Substitutions in a minibinder against YcfA

The site on YcfA poses a problem of mixed chemistry. Exposed leucines and isoleucines lie among glutamates and aspartates, on helices and their adjoining loops, so a binder has to cover nonpolar surface while leaving nearby carboxylates with water or a polar partner. All structures and binding outcomes described here come from computation, not measurement.

Target sequence: MKLPRDLSGQDLVKALKIIGYEVSHQTGSHIRLTTQEKGEHHITIPAHNPLKVGTLNAILKNVANHLKLDREELINLLFD

Starting minibinder, 91 residues: EKYYNRIVKLLRKPNESFLERVEVSSLKEAKELAKKLRKEAEKIYGKPDKGESTRRVRYGDKLVYIRAFVSKSSKKRKAVVLARLKLLKNQ

The predicted pose of the binder on its target:
Amino acid sequence: MKLPRDLSGQDLVKALKIIGYEVSHQTGSHIRLTTQEKGEHHITIPAHNPLKVGTLNAILKNVANHLKLDREELINLLFD
Amino acid sequence: EKYYNRIVKLLRKPNESFLERVEVSSLKEAKELAKKLRKEAEKIYGKPDKGESTRRVRYGDKLVYIRAFVSKSSKKRKAVVLARLKLLKNQ
Repeated sequence: MKLPRDLSGQDLVKALKIIGYEVSHQTGSHIRLTTQEKGEHHITIPAHNPLKVGTLNAILKNVANHLKLDREELINLLFD
Repeated sequence: EKYYNRIVKLLRKPNESFLERVEVSSLKEAKELAKKLRKEAEKIYGKPDKGESTRRVRYGDKLVYIRAFVSKSSKKRKAVVLARLKLLKNQ
């Protein structure tokens, strides 16, 4: 599964909820997500469209590291 | 067998989401494990309500994802089964 193009912050939030993250705080510019799966972990997602590719990749790497998944595995889980 | 029993135990827990990643010795073994797990989910939950693929199947308020593949992100290729159950929110 390829990484979707032009993914918004809200699209990413929706995908991360599928894997167990929940919104724990939101400002007008950022959305904080928290999961308890495999230990407590927090991430912050910019709330604007579209996410810069570098920002998206950094978030995915951070999530993948926490869940002990390879990036390819995470992308398949999120967007398959 | 030990991975199968672990994941089946998780599938049988009421109202509990999970994500499990297991490494096995070959892609053939991963595919057989994934097939067995998909069959067991159907035994536990009944016929699927909606399935867009063999990997992602809905059983009422549960979304089950089971996939066998070769992970290419390490120095050594690894055969992996990824198993996920997500509780869908009520309407």

The binder meets the site mainly with its strands. Each mutant is made from and compared with the template, meaning the best design so far, and replaces it only if predicted to bind better.

1. L82K puts a charge on binder strand 5, where Leu82 rests against target Leu77. Relative to the template, the substitution is predicted to weaken the association. No reliable bound arrangement emerges, so the lysine's contacts are unknown, but burying an ammonium group beside a leucine is probably costly.

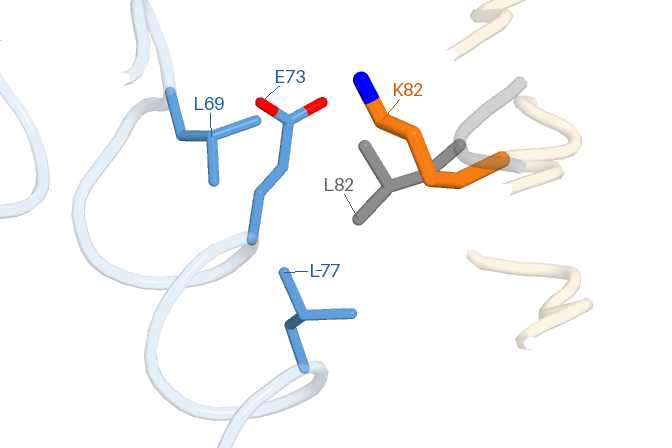
L82K is shown with the old side chain in gray, the new one in orange, and target Leu69, Glu73 and Leu77 in blue. Here and below, any dashes link polar atoms that lie close in one sampled model; the text goes by what most predictions agree on, which may be fewer bonds.

2. L82W replaces the same binder leucine, next to target Leu77, with a large aromatic residue. Versus the template, this mutant is expected to be the weaker binder. It too cannot be placed on the target with confidence. Taken with the lysine result, this suggests that the position needs modest size as well as nonpolar character.

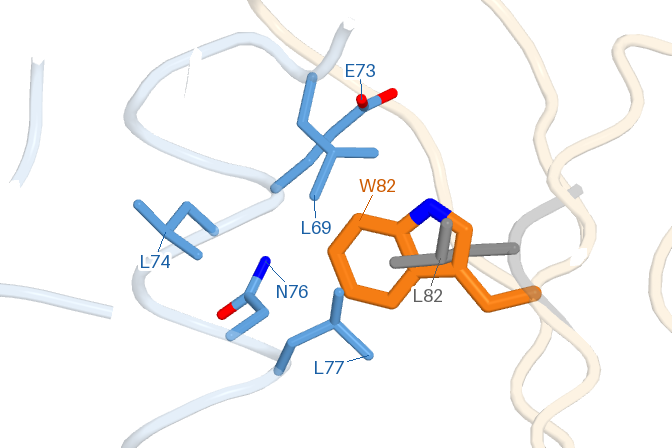
L82W is shown with target Leu69, Glu73, Leu74, Asn76 and Leu77.

3. K78R exchanges one positive side chain for another on binder strand 5, where Lys78 has no lasting contact with the target. When it is introduced, predicted binding holds about steady. The arginine finds no regular partner either, which may explain the indifference. Elsewhere, the salt bridge from binder Lys89 to target Glu22 disappears.

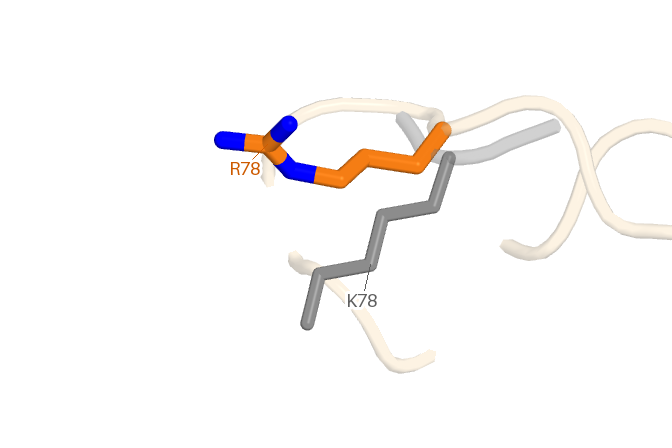
K78R is shown, with no target residue near enough to draw.

4. K86R alters binder strand 5 where Lys86 lies against target Ile18. Once it is introduced, the modelled interaction persists essentially unaltered. Arg86 hydrogen-bonds to the backbone of target Lys17 and covers target Ile19 and Gly20, while binder Arg84 loses its packing against that isoleucine. The gains and losses plausibly cancel.

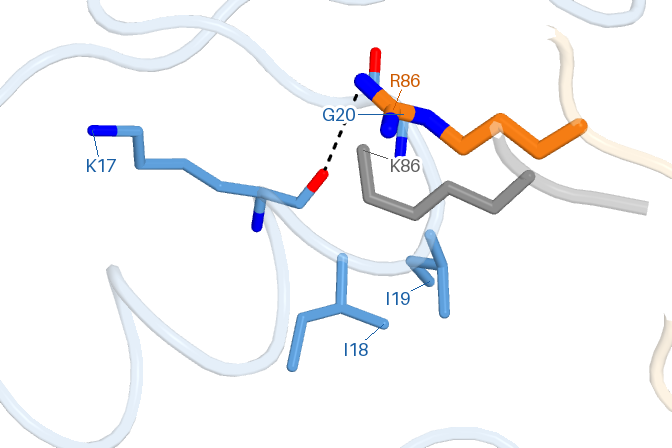
K86R is shown with target Lys17, Ile18, Ile19 and Gly20.

5. K89I removes the charge from a binder loop residue that forms a salt bridge with target Glu22. Relative to the template, it does not appreciably alter the computed association. Ile89 makes no sustained contact, so the bridge appears dispensable, as ion pairs exposed to water often are.

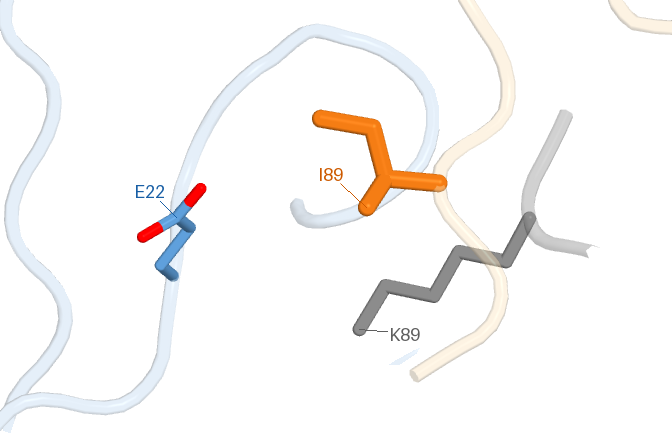
K89I is shown with target Glu22.

6. V70I/K86R changes binder Val70 on strand 4, which only grazes target Glu72, and binder Lys86, which meets target Ile18. Versus the template, the mutant is predicted to be about as good a binder. Its placement on the target is uncertain, so contacts cannot explain the result.

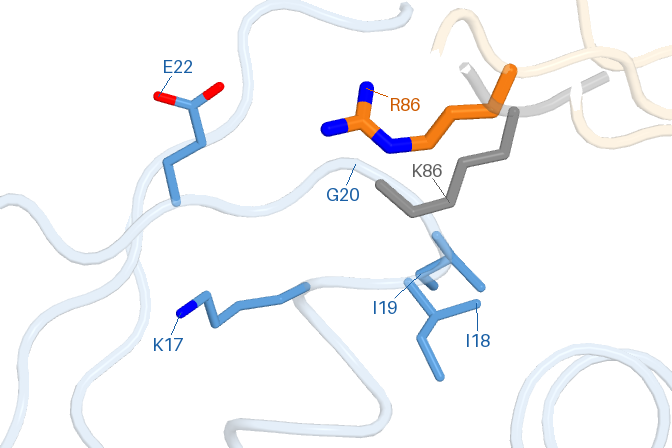
K86R from this mutant is shown with target Lys17, Ile18, Ile19, Gly20 and Glu22.

7. L19F/R67Y/K86F brings aromatic rings to binder strands 1, 4 and 5. Leu19 touches target Leu67 and Leu77, Arg67 hydrogen-bonds to target Asn76 and pairs with target Asp80, and Lys86 contacts target Ile18. When these substitutions are introduced, predicted binding declines. No dependable complex results. Crowding or the loss of positive charge could be responsible, and no single substitution can be blamed.

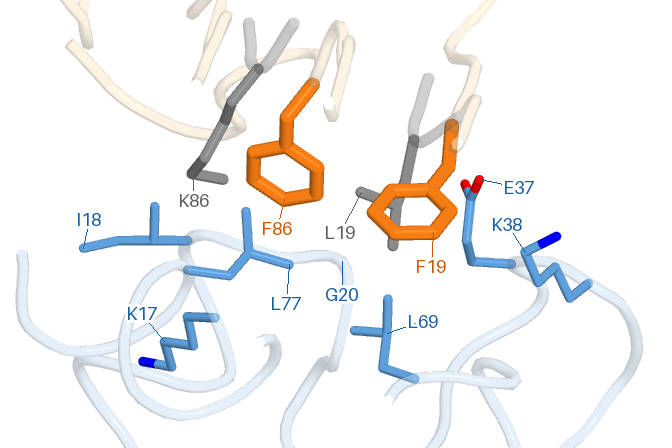
L19F and K86F are shown with target residues including Ile18, Glu37, Lys38, Leu69 and Leu77.

8. S17N places an amide in a binder loop, where Ser17 makes no consistent contact with the target. Once it is introduced, the computed interaction stays much the same. Asn17 is likewise unengaged, which probably accounts for this, although binder Arg21 no longer leans on target Leu69.

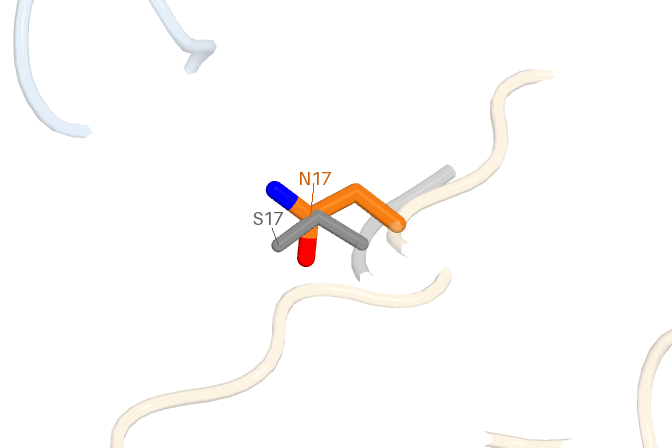
S17N is shown, with no target residue within drawing range.

9. Y65W/F69R/S71T reworks binder strand 4. Tyr65 touches target Leu77 and hydrogen-bonds to target Asp80, Phe69 and Ser71 lie against target Glu73, and the serine also hydrogen-bonds to target Asp70 and Glu73. Relative to the template, the combination weakens the predicted association. The bound geometry is unresolved, and the effects of added bulk and added charge cannot be separated.

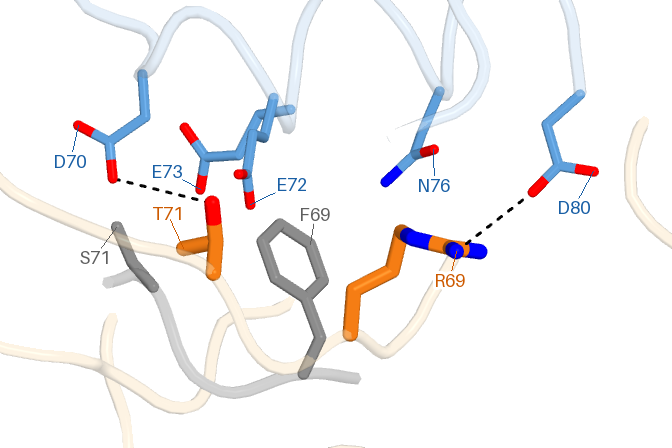
S71T and F69R are shown with target Asp70, Glu72, Glu73, Asn76 and Asp80.

10. R84H shortens a side chain on binder strand 5. Arg84 packs against target Ile19 and Leu77, hydrogen-bonds to the backbone of that isoleucine and forms a salt bridge with target Glu37. Versus the template, the mutant is expected to be the stronger binder, and it becomes the new template. His84 keeps the packing without the polar bonds, and binder Arg56 now reaches target Ile18. A compact, largely neutral ring may suit this nonpolar patch better than a flexible cation.

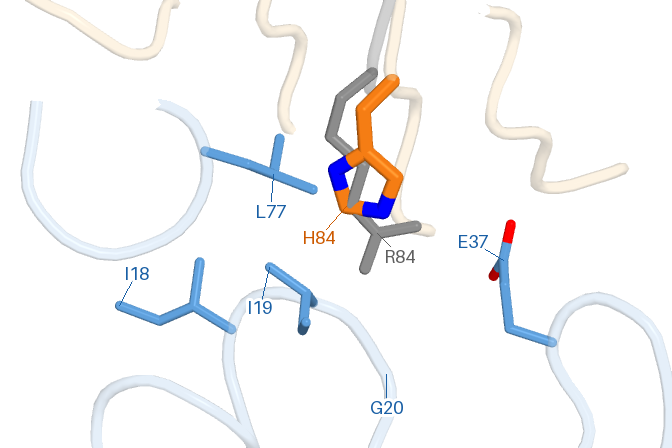
R84H is shown with target Ile18, Ile19, Gly20, Glu37 and Leu77.

11. F69R, now on its own, replaces the ring on binder strand 4 that covers target Glu73 and Asn76 in this template. When it is introduced, modelled binding declines. Arg69 forms salt bridges with target Glu72 and Asp80 and still touches target Asn76, but leaves Glu73. That glutamate also loses its hydrogen bond from binder Ser71 and its contact with binder Leu82, which shifts to target Leu77. The new ion pairs apparently do not repay the lost nonpolar packing.

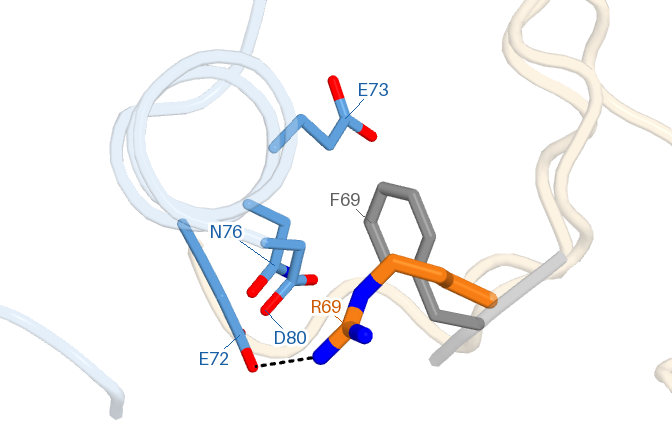
F69R is shown with target Glu72, Glu73, Asn76 and Asp80.

12. S71P removes a hydroxyl from binder strand 4, where Ser71 hydrogen-bonds to target Asp70 and Glu73 and sits against the latter. Once it is introduced, the predicted interaction persists with little change. Pro71 retains only the packing. Binder Lys78 loses a salt bridge that it makes to target Asp70 in this template, while binder Tyr65 gains a hydrogen bond and packing with target Asp80. Either this compensates or the serine's bonds contribute little.

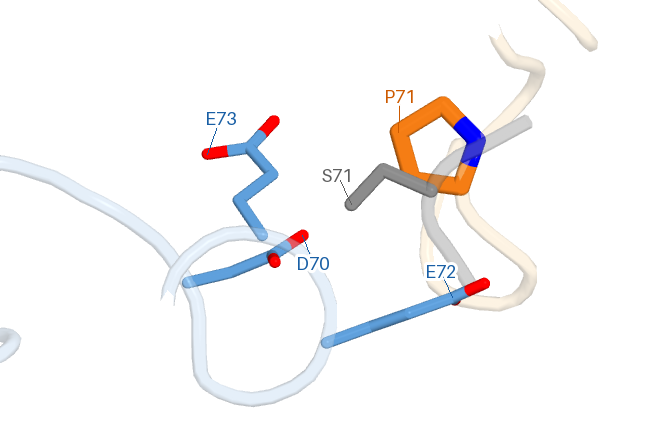
S71P is shown with target Asp70, Glu72 and Glu73.

13. R55H/K86R combines a loop substitution with one on strand 5. Binder Arg55 rests on target Asp80 and hydrogen-bonds to its backbone, while binder Lys86 touches target Ile18 and bonds to the backbone of target Lys17. Relative to the template, the pair strengthens the computed association and is carried forward. His55 stays against Asp80 and bonds to it through its own backbone, and Arg86 keeps the Lys17 bond while lying over target Ile19 and Gly20. Target Asp80 gains contacts from binder Ser53 and Tyr65 but loses its salt bridge with binder Arg67, and binder Leu19 trades target Leu77 for Leu69. K86R alone was neutral in an earlier template, which hints at a role for His55 without isolating it.

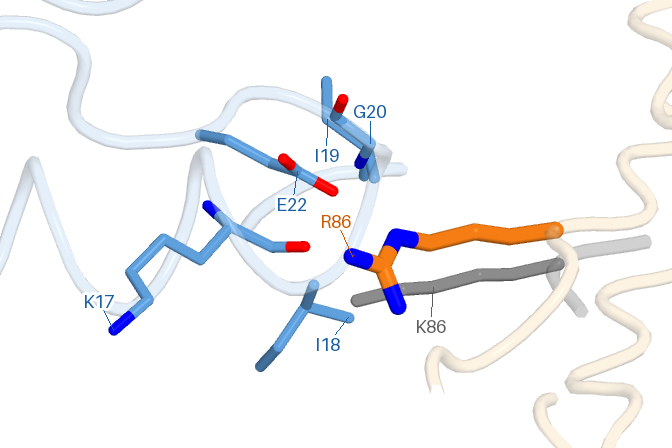
K86R from this pair is shown with target Lys17, Ile18, Ile19, Gly20 and Glu22.

14. R56K keeps the charge at a position on binder strand 3. Arg56 lies against target Ile18, hydrogen-bonds to the backbone of target Leu77 and uses its own backbone to bond to target Asp80. Versus the template, the mutant is predicted to be a far weaker binder. Lys56 only brushes those residues, and binder His55 and Tyr65 lose contacts with Asp80, although binder Arg86 gains some at target Lys17 and Ile18. The flat, hydrogen-bonding guanidinium group seems to organize this region in a way that charge alone cannot.

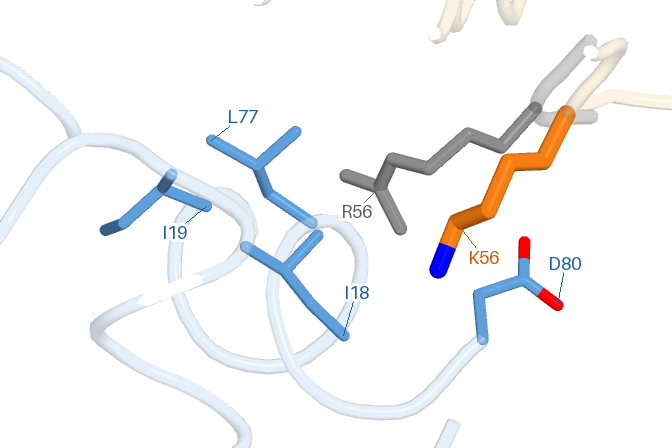
R56K is shown with target Ile18, Ile19, Leu77 and Asp80.

15. L19N/R56H/F69K alters binder strands 1, 3 and 4. Leu19 nestles against target Lys38, Leu67 and Leu69, with a backbone bond to target Glu37. Binder Arg56 links target Ile18, Leu77 and Asp80, and binder Phe69 covers target Glu73. When the set is introduced, predicted binding declines sharply. There is no trustworthy structure to inspect. Earlier single substitutions make positions 56 and 69 plausible causes, but the polar residue at 19 may also contribute.

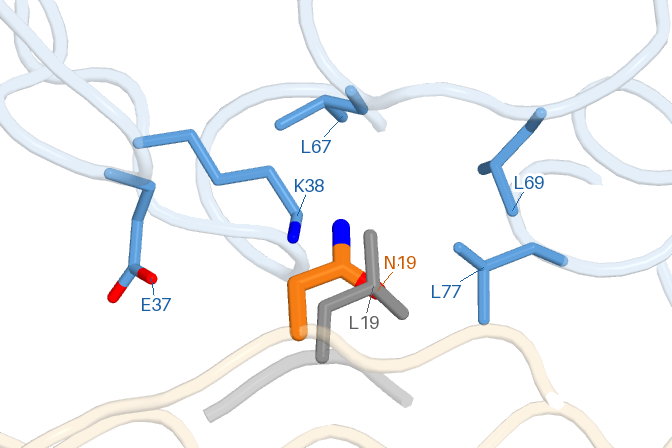
L19N is shown with target Glu37, Lys38, Leu67, Leu69 and Leu77.

16. H55K/R56G changes neighbouring binder residues where the loop enters strand 3. Both bond to target Asp80 through their backbones, and Arg56 also engages target Ile18 and Leu77. Once the pair is introduced, the modelled interaction weakens greatly. Lys55 bonds to the backbones of target Leu77 and Asp80 and touches target Phe79 and Asp80, but Gly56 has no stable contact. Binder Arg67 regains its bridge to Asp80 as binder Ser53 and Tyr65 lose contacts there. Given R56K, the missing arginine is the likeliest cause, though it is not isolated here.

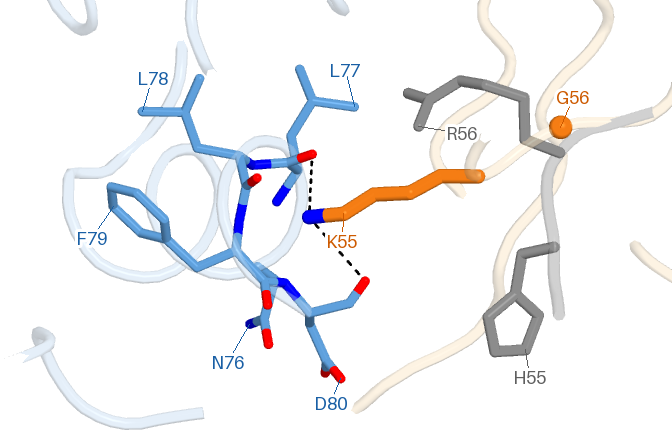
H55K/R56G is shown with the old binder laid onto the new pose, beside target Asn76, Leu77, Leu78, Phe79 and Asp80.

17. P14G/K35R/F69M changes binder Pro14 in a loop and Lys35 on helix 2, neither in regular contact with the target, along with Phe69, which rests on target Glu73. Relative to the template, the combination strengthens the predicted association, and all three substitutions are kept. Met69 spans target Glu73 and Asn76, while Gly14 and Arg35 remain unengaged. Binder Arg67 gains packing with target Asn76 and a salt bridge to target Asp80. Binder Leu82 moves from target Leu77 to Glu73, binder His84 also leaves Leu77, and binder His55 loses its backbone bond to Asp80. Flexible methionine may fit better than a ring, but the other substitutions could share the credit.

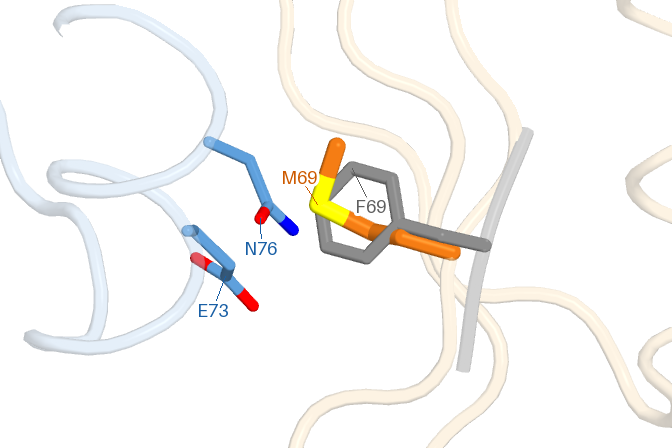
F69M is shown with target Glu73 and Asn76.

18. R38I puts a branched nonpolar residue on binder helix 2, where Arg38 has no persistent target contact. Versus the template, this mutant is expected to be the stronger binder and takes its place. Ile38 does not engage the target either, yet binder Ser53 now packs against target Asp80, and the backbones of binder Thr54 and His55 hydrogen-bond to it. An indirect effect on that loop is possible, though the contacts do not reveal how it would arise.

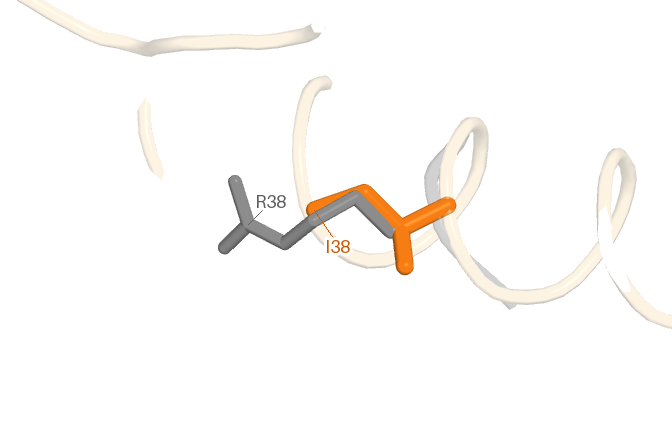
R38I is shown, with no target residue close enough to appear.

19. R21H shortens a residue on binder strand 1, where Arg21 lies along target Leu69 and Glu73 and forms salt bridges with target Asp70 and Glu73. When it is introduced, computed binding declines. His21 keeps the packing and hydrogen-bonds to Glu73, but the bridges vanish, as does the backbone bond from binder Arg56 to target Asp80. This acidic spot probably needs the reach and full charge that histidine lacks.

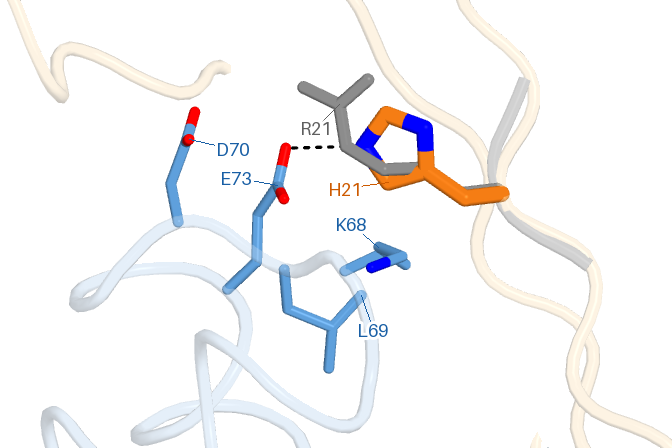
R21H is shown with target Lys68, Leu69, Asp70 and Glu73.

The best design overall carries P14G/K35R/R38I/R55H/F69M/R84H/K86R. It is predicted to bind far better than the starting design, and its interface is modelled with confidence.

Final sequence: EKYYNRIVKLLRKGNESFLERVEVSSLKEAKELARKLIKEAEKIYGKPDKGESTHRVRYGDKLVYIRAMVSKSSKKRKAVVLAHLRLLKNQ

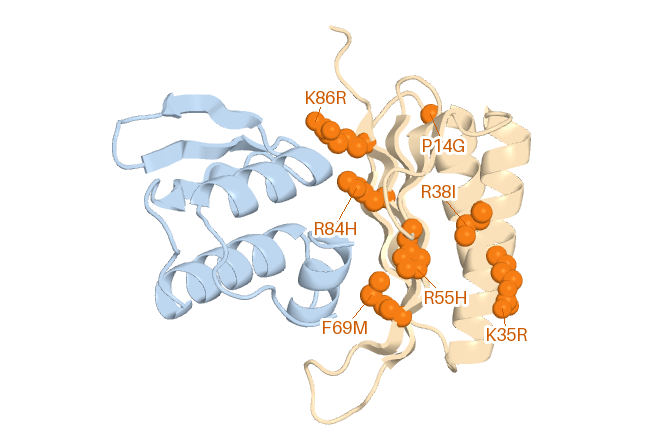
The whole final complex is shown with the target in pale blue, the binder in pale orange and the side chains that differ from the start as orange spheres.

The predictions favor a binder with arginine at positions 56 and 21. Binder Arg56 ties together target Ile18, Leu77 and Asp80, and even lysine is a very poor replacement. Binder Arg21 supplies charge to target Asp70 and Glu73. In the best model, binder loop residues 53 to 55, Tyr65 and Arg67 also gather around target Asp80, and Ile38 seems to help from outside the interface.

Elsewhere the predictions favor uncharged side chains of moderate size: leucine at binder position 82, histidine at 84 against target Ile19, and a nonpolar residue at 69 over target Glu73 and Asn76, with methionine supported only as part of a combination. Binder Leu19 covers target Leu67 and Leu69, though it is never varied alone. The substitutions tried singly at binder positions 17, 71, 78, 86 and 89 make little predicted difference. The changes to avoid are replacing Arg56, removing the charge at 21, putting charge or bulk at 82, and placing a cation at 69 simply because target carboxylates are near.